The surface this binder covered was a mostly helical face, with a strip of hydrophobic side chains bordered by charged ones, most of them acidic. It belongs to an RNA polymerase sigma-70 region 2 domain-containing protein from Hyphomicrobiales.

The target sequence: MPTGDNELVEQAAAGDAEAFRVLLERHYDGIFRLAYRFVGTRADAEDIAQDICIGLVDRLGSFRSEAKFTTWLYRIVLNACRDWGRRQASGQRAMANFADVDDLRRAADADRASQLEWVWTTLGQFPDEIRETAVLVLAQQLSHGEVASVLGVKESTVSWRMHELRKTLKQRADEER

The starting design, a 72-residue minibinder: MSIFSILIALFQFLAKRLLRRGPDPDSLEDLIKRFRKAFRRYPFSGGGGEDPISEEEFIDFLKREYRQLAKQ

Predicted complex (target, then binder):
Amino acid sequence: MPTGDNELVEQAAAGDAEAFRVLLERHYDGIFRLAYRFVGTRADAEDIAQDICIGLVDRLGSFRSEAKFTTWLYRIVLNACRDWGRRQASGQRAMANFADVDDLRRAADADRASQLEWVWTTLGQFPDEIRETAVLVLAQQLSHGEVASVLGVKESTVSWRMHELRKTLKQRADEER
Amino acid sequence: MSIFSILIALFQFLAKRLLRRGPDPDSLEDLIKRFRKAFRRYPFSGGGGEDPISEEEFIDFLKREYRQLAKQ
């Protein structure tokens, strides 16, 4: 049986470097993927992910085992991405999706890849609450209950936001035909 | 089992990921800057009663770790 996240966090917070390494191996790709979908470029997502991981050295001691580790972790990622977005707005650019053109071109070789990229690009045009909800549901494949826990909202709110998203996406797809 | 060991484990993990994309001196320099900043937050030098390590010694150790990982 692989050691669970809660046990690894307890061990790492006590100074166990191997437990910390296992947590990184298990969760880094999730941190990076989530950041990437919020900030839009590999370089910015890498910066955020590195900063989050260095911050974990101090933060693991504050994790409470009452919640899932991934819920706690993704809340940290979300907050870091929000902070990044505020800095971009102060730096003369609105909080918008900054897609990496080279990554998009590699993914655009298939119709399915093009449809998925259209969705990701279109999400940048939605209110922050809907966009954040959609990214957590679609990029991390979290249940609506898990997303509700990350965002601190009711599960019904997550479901309503996804309904509104799907409705608006359908309307925009019909208009572009 | 110390903060130093945790920082080394983290550096090794991040450095391995940088190396998979191919060696890049700018990416290594940026990573080293982050770890220098992190090191400054902890009281490793002088007063701990263990083998004290200076910031320069810490950075040299990280660079040696990077070179060893690059040989793989």

All structures and effects here are model predictions, untested by experiment.

The binder laid two helices across this face. Each round made one or more swaps in the parent, the best design up to that point.

The first round combined I3L, L10M and A38D. The binder's I3 had rested on target V57, L10 sat among F20, L24, C53 and I54, and A38 grazed I54. Computed binding went down sharply, and no reliable bound arrangement emerged. An aspartate beside hydrophobic I54 may have been costly, but the swaps were not separated here.

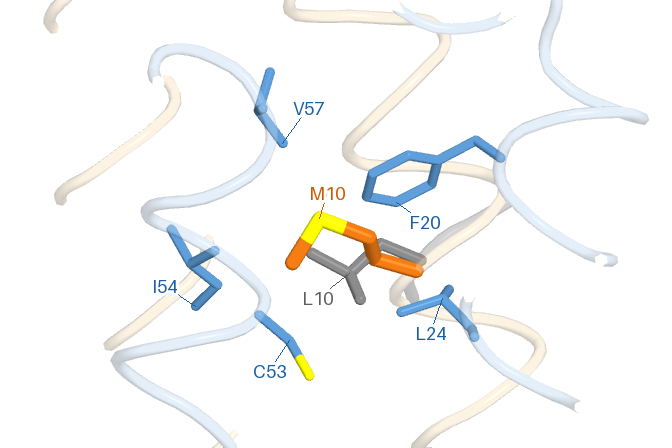
L10M overlaid on the parent's pose, with the old side chain gray, the new one orange, and target F20, L24, C53, I54 and V57 blue. Dashes in these pictures mark polar contacts in a single prediction; the text follows the consensus of the predictions, so the two can differ.

Next came Q12S, in the first helix, where the glutamine had hydrogen-bonded to target R21. Predicted binding was essentially unchanged. Serine made no lasting contact, while the binder's own R21 came to lie against target R42. The glutamine's hydrogen bond was probably worth little.

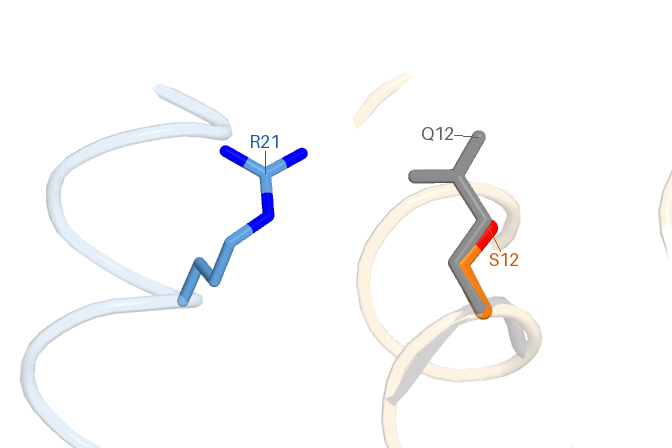
Q12S beside target R21.

L10K replaced the leucine nestled among target F20, L24, C53 and I54. This swap was computed to be strongly unfavorable. The binder could no longer be placed with confidence, most likely because a charged amine gives up water to enter a hydrophobic pocket and gets little back.

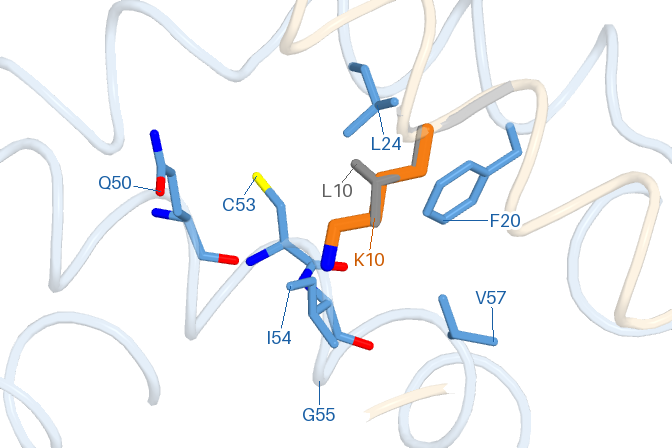
L10K overlaid on the parent's pose, among target residues including F20, L24, C53 and I54.

A9D, L18S and R34H arrived together. A9 had brushed target A17 and R21, and L18 had brushed E46 and Q50. R34, on the second helix, had formed salt bridges with target D47 and D51, hydrogen-bonded to Q50 and leaned on I54. Predicted binding was reduced. Histidine hydrogen-bonded to D47 and touched the other three, binder K37 picked up a bridge to D51, and positions 9 and 18 stayed marginal. Making the binder more negative against an acidic face may have hurt, though no single swap can be blamed.

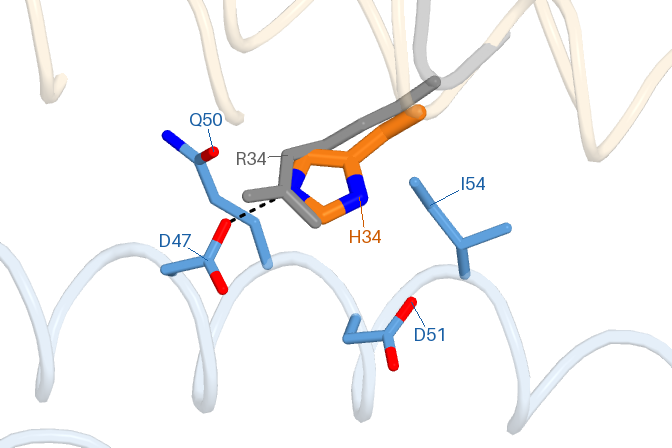
R34H with target D47, Q50, D51 and I54.

The following round made I6V, R17L and R34Y. I6 had touched target G15, A17, F20 and V57, R17 had lain on Y28 and paired with D29, and R34 had bridged D47 and D51. Computed binding fell steeply. With no dependable complex to inspect, we can only suspect that losing two positive charges while shrinking a hydrophobic contact was too much at once.

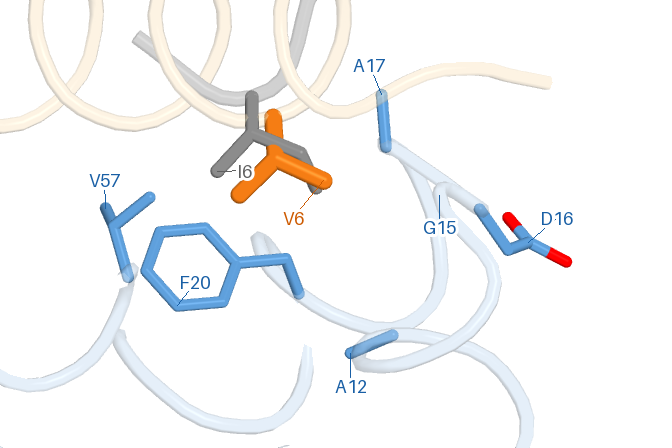
I6V with target A12, G15, D16, A17, F20 and V57.

A9Q lengthened a first-helix residue that had only just reached target A17 and R21. It left predicted binding about where it was. Glutamine settled against both, while binder Q12 lost its hydrogen bond to that arginine, so one contact may simply have replaced another.

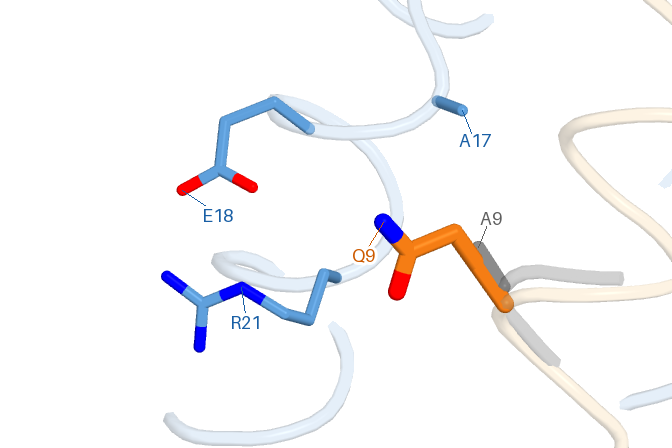
A9Q near target A17, E18 and R21.

Then came R17M, L18S and L31N. R17 had engaged target Y28 and D29, whereas L18 had skimmed E46 and Q50, and L31 just Q50. The set was computed to be very unfavorable. Methionine kept the Y28 contact without the salt bridge, serine lost touch with the target, and asparagine stayed at the fringe of Q50. The missing bridge is one plausible cause; another is that two polar replacements for leucine unsettled the binder's helices.

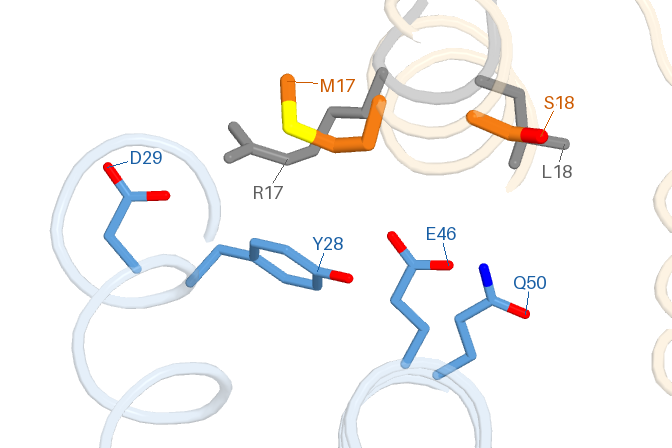
R17M and L18S with target Y28, D29, E46 and Q50.

Another round joined S5V, L18A and R34L. S5 had grazed target A17, L18 had lightly met E46 and Q50, and R34 had held D47, Q50, D51 and I54. Computed binding stayed level. Valine now rested on A17, alanine made no stable contact, and leucine kept Q50 and I54 without either salt bridge. Binder A38 and Y42 also gained contacts around target I54 and V57. Added packing may have offset the lost charge pairs, which were evidently dispensable in this combination.

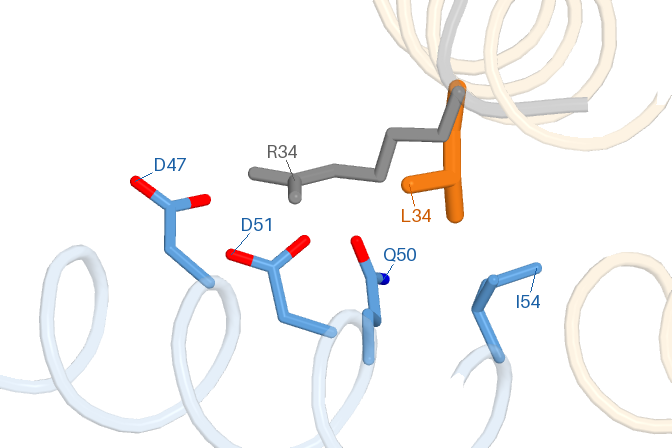
R34L with target D47, Q50, D51 and I54.

I3L was then tried alone, at the isoleucine lying on target V57. Predicted binding was unchanged. Leucine covered the same valine, suggesting that either shape serves here, and that the first round's loss involved L10M, A38D or both.

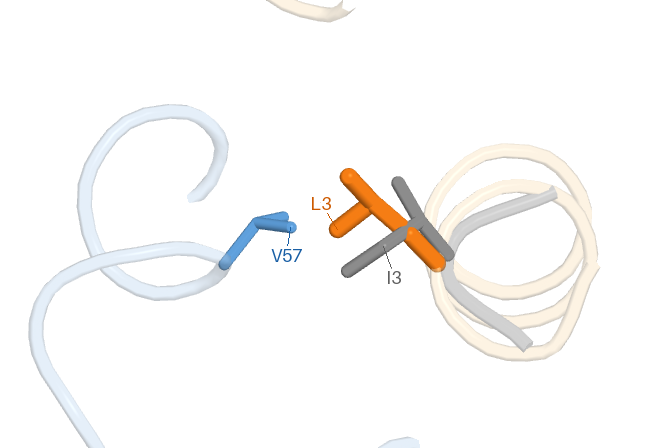
I3L beside target V57.

L31Y put an aromatic ring on the second helix, where leucine had scarcely met target Q50. Computed binding went down. Tyrosine pressed against Q50 and hydrogen-bonded to it, but binder M1 lost its contacts with target G15 and D16. Perhaps accommodating the ring shifted the binder; a new hydrogen bond need not be a net gain.

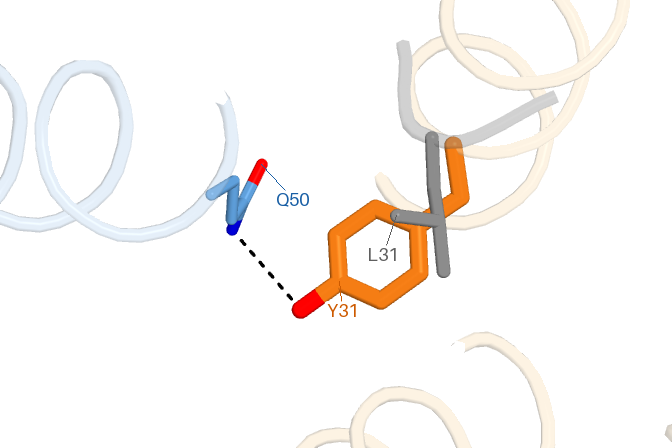
L31Y beside target Q50.

R34E reversed the charge of the residue that had bridged target D47 and D51. Predicted binding was greatly reduced, and no trustworthy pose remained. Since a neutral leucine had been tolerated alongside other swaps, the likely problem went beyond lost bridges to repulsion between the glutamate and the two aspartates.

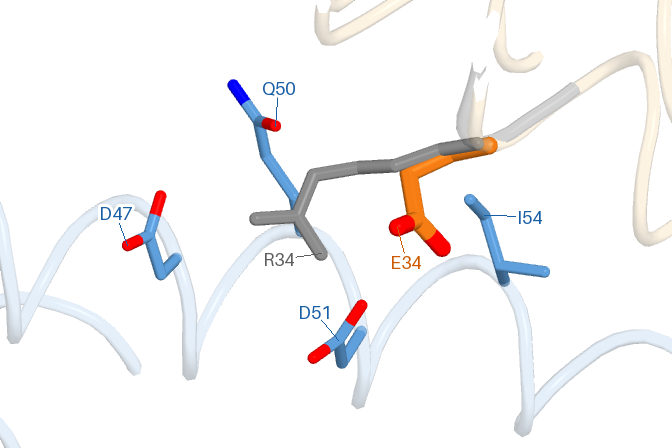
R34E overlaid on the parent's pose, with target D47, Q50, D51 and I54.

A9S, L10F and R41N followed. A9 had been at the edge of target A17 and R21, L10 in the hydrophobic pocket, and R41 paired with target D58. Together they were computed to be highly unfavorable. Serine remained peripheral, and phenylalanine kept the pocket contacts and reached Q50. Asparagine held nothing steadily, and binder Y42 also lost its hydrogen bond to D58. A loosened hold on D58 or crowding in the pocket could account for the result.

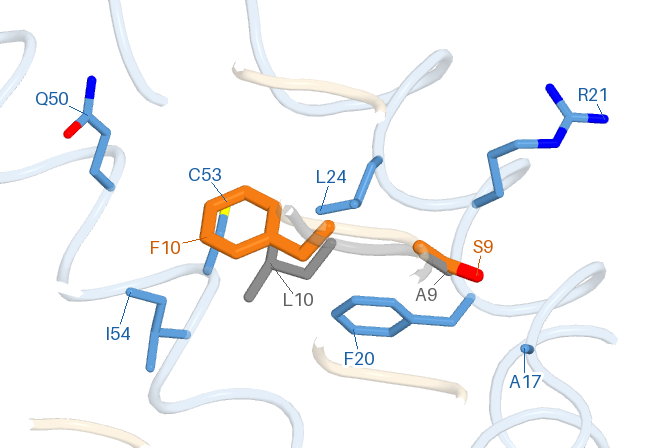
L10F and A9S with target A17, F20, R21, L24, Q50, C53 and I54.

R34K, still on the starting design, exchanged the arginine that contacted target D47, Q50, D51 and I54. Predicted binding improved, and this variant became the parent. Lysine kept both salt bridges and lay along Q50 and I54, though the hydrogen bond to Q50 was gone. A positive tip on a hydrocarbon stem seems to suit this site, but the contacts do not explain why lysine did better than arginine.

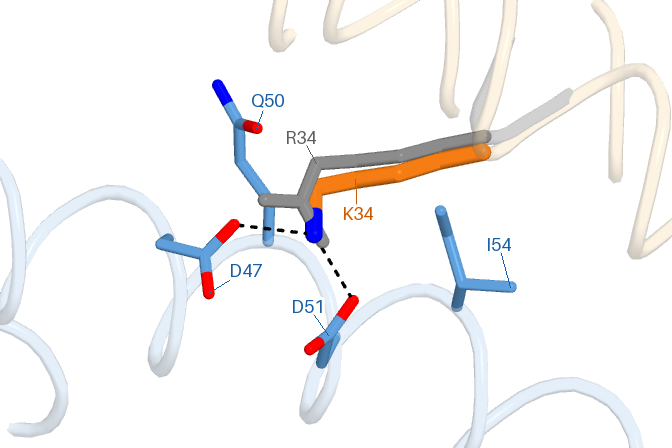
R34K with target D47, Q50, D51 and I54.

On that parent came M1S, I6L and D51M. M1 had just brushed target G15, I6 had touched G15, A17, F20 and V57, and the binder's own D51, in a loop, had no regular partner on the target. Computed binding went up, and all three swaps were carried forward. Leucine retained G15, F20 and V57, neither of the other new residues engaged the target, and binder L10 lost contact with F20. These contacts offer no clear reason for the gain, and no one swap can take the credit.

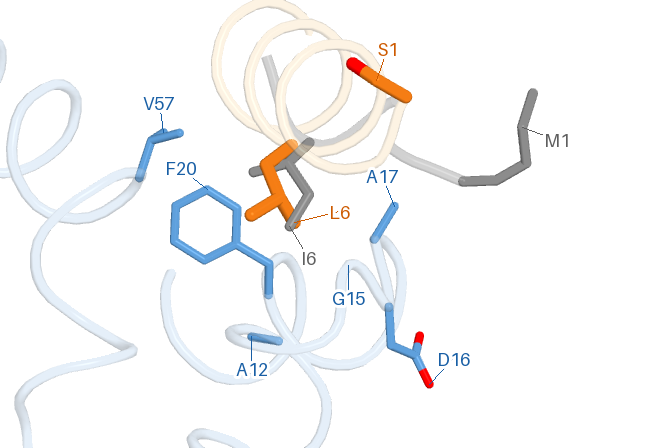
I6L and M1S with target A12, G15, D16, A17, F20 and V57.

L10I altered the branching of a side chain that now touched target L24, C53 and I54. There was no real change in predicted binding, so the parent stayed. Isoleucine kept those contacts and regained F20, and binder L14 reached C53. The pocket apparently accepted either aliphatic residue of this size.

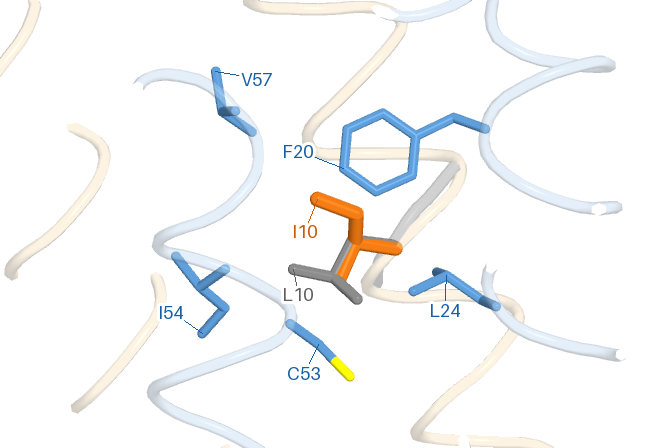
L10I among target F20, L24, C53, I54 and V57.

L6M replaced the leucine resting on target G15, F20 and V57. The swap was computed to be neutral and was not kept. Methionine reached A12 and A17 as well, but the cost of ordering a more flexible chain may have cancelled the wider contact.

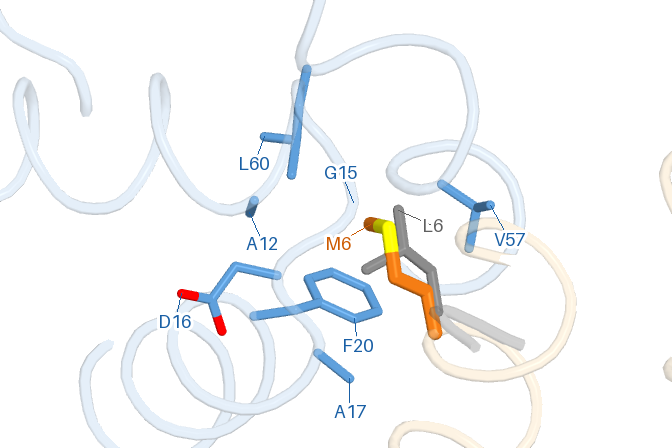
L6M among target residues including A12, G15, A17, F20 and V57.

The best design overall therefore carried M1S, I6L, R34K and D51M, with a confidently modelled interface and predicted binding far above that of the start.

Its sequence: SSIFSLLIALFQFLAKRLLRRGPDPDSLEDLIKKFRKAFRRYPFSGGGGEMPISEEEFIDFLKREYRQLAKQ

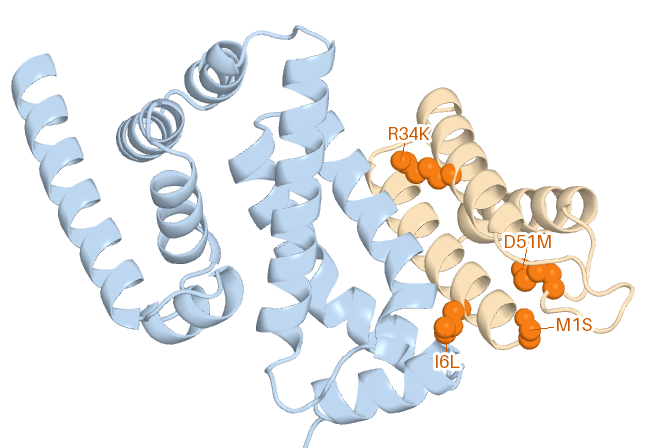
The whole final complex, with the target pale blue, the binder pale orange, and side chains that differ from the start as orange spheres.

So what does this target want from a binder? The predictions favored a hydrophobic middle: isoleucine or leucine at binder position 3 against target V57, leucine or methionine at 6 beside F20, and leucine or isoleucine at 10 against L24, C53 and I54. Binder F13 and L14 on target Y28, and F35 on I54, completed that surface, though they were never varied.

Around it, the predictions favored positive side chains facing the target's acids. The clearest case was lysine at binder position 34, opposite target D47 and D51. Binder R17 paired with target D29, and R41, with Y42 alongside, held D58. Both arginines look worth keeping, although they were only replaced in combinations. Binder R21 paired with target E46 and went untested.

Binder positions 9 and 12 had some latitude. The changes to avoid were lysine in the pocket at 10, an acid at 34 and tyrosine at 31, with caution also due for methionine or phenylalanine at 10. Extra contacts alone were a poor guide, since several swaps added them without raising computed binding.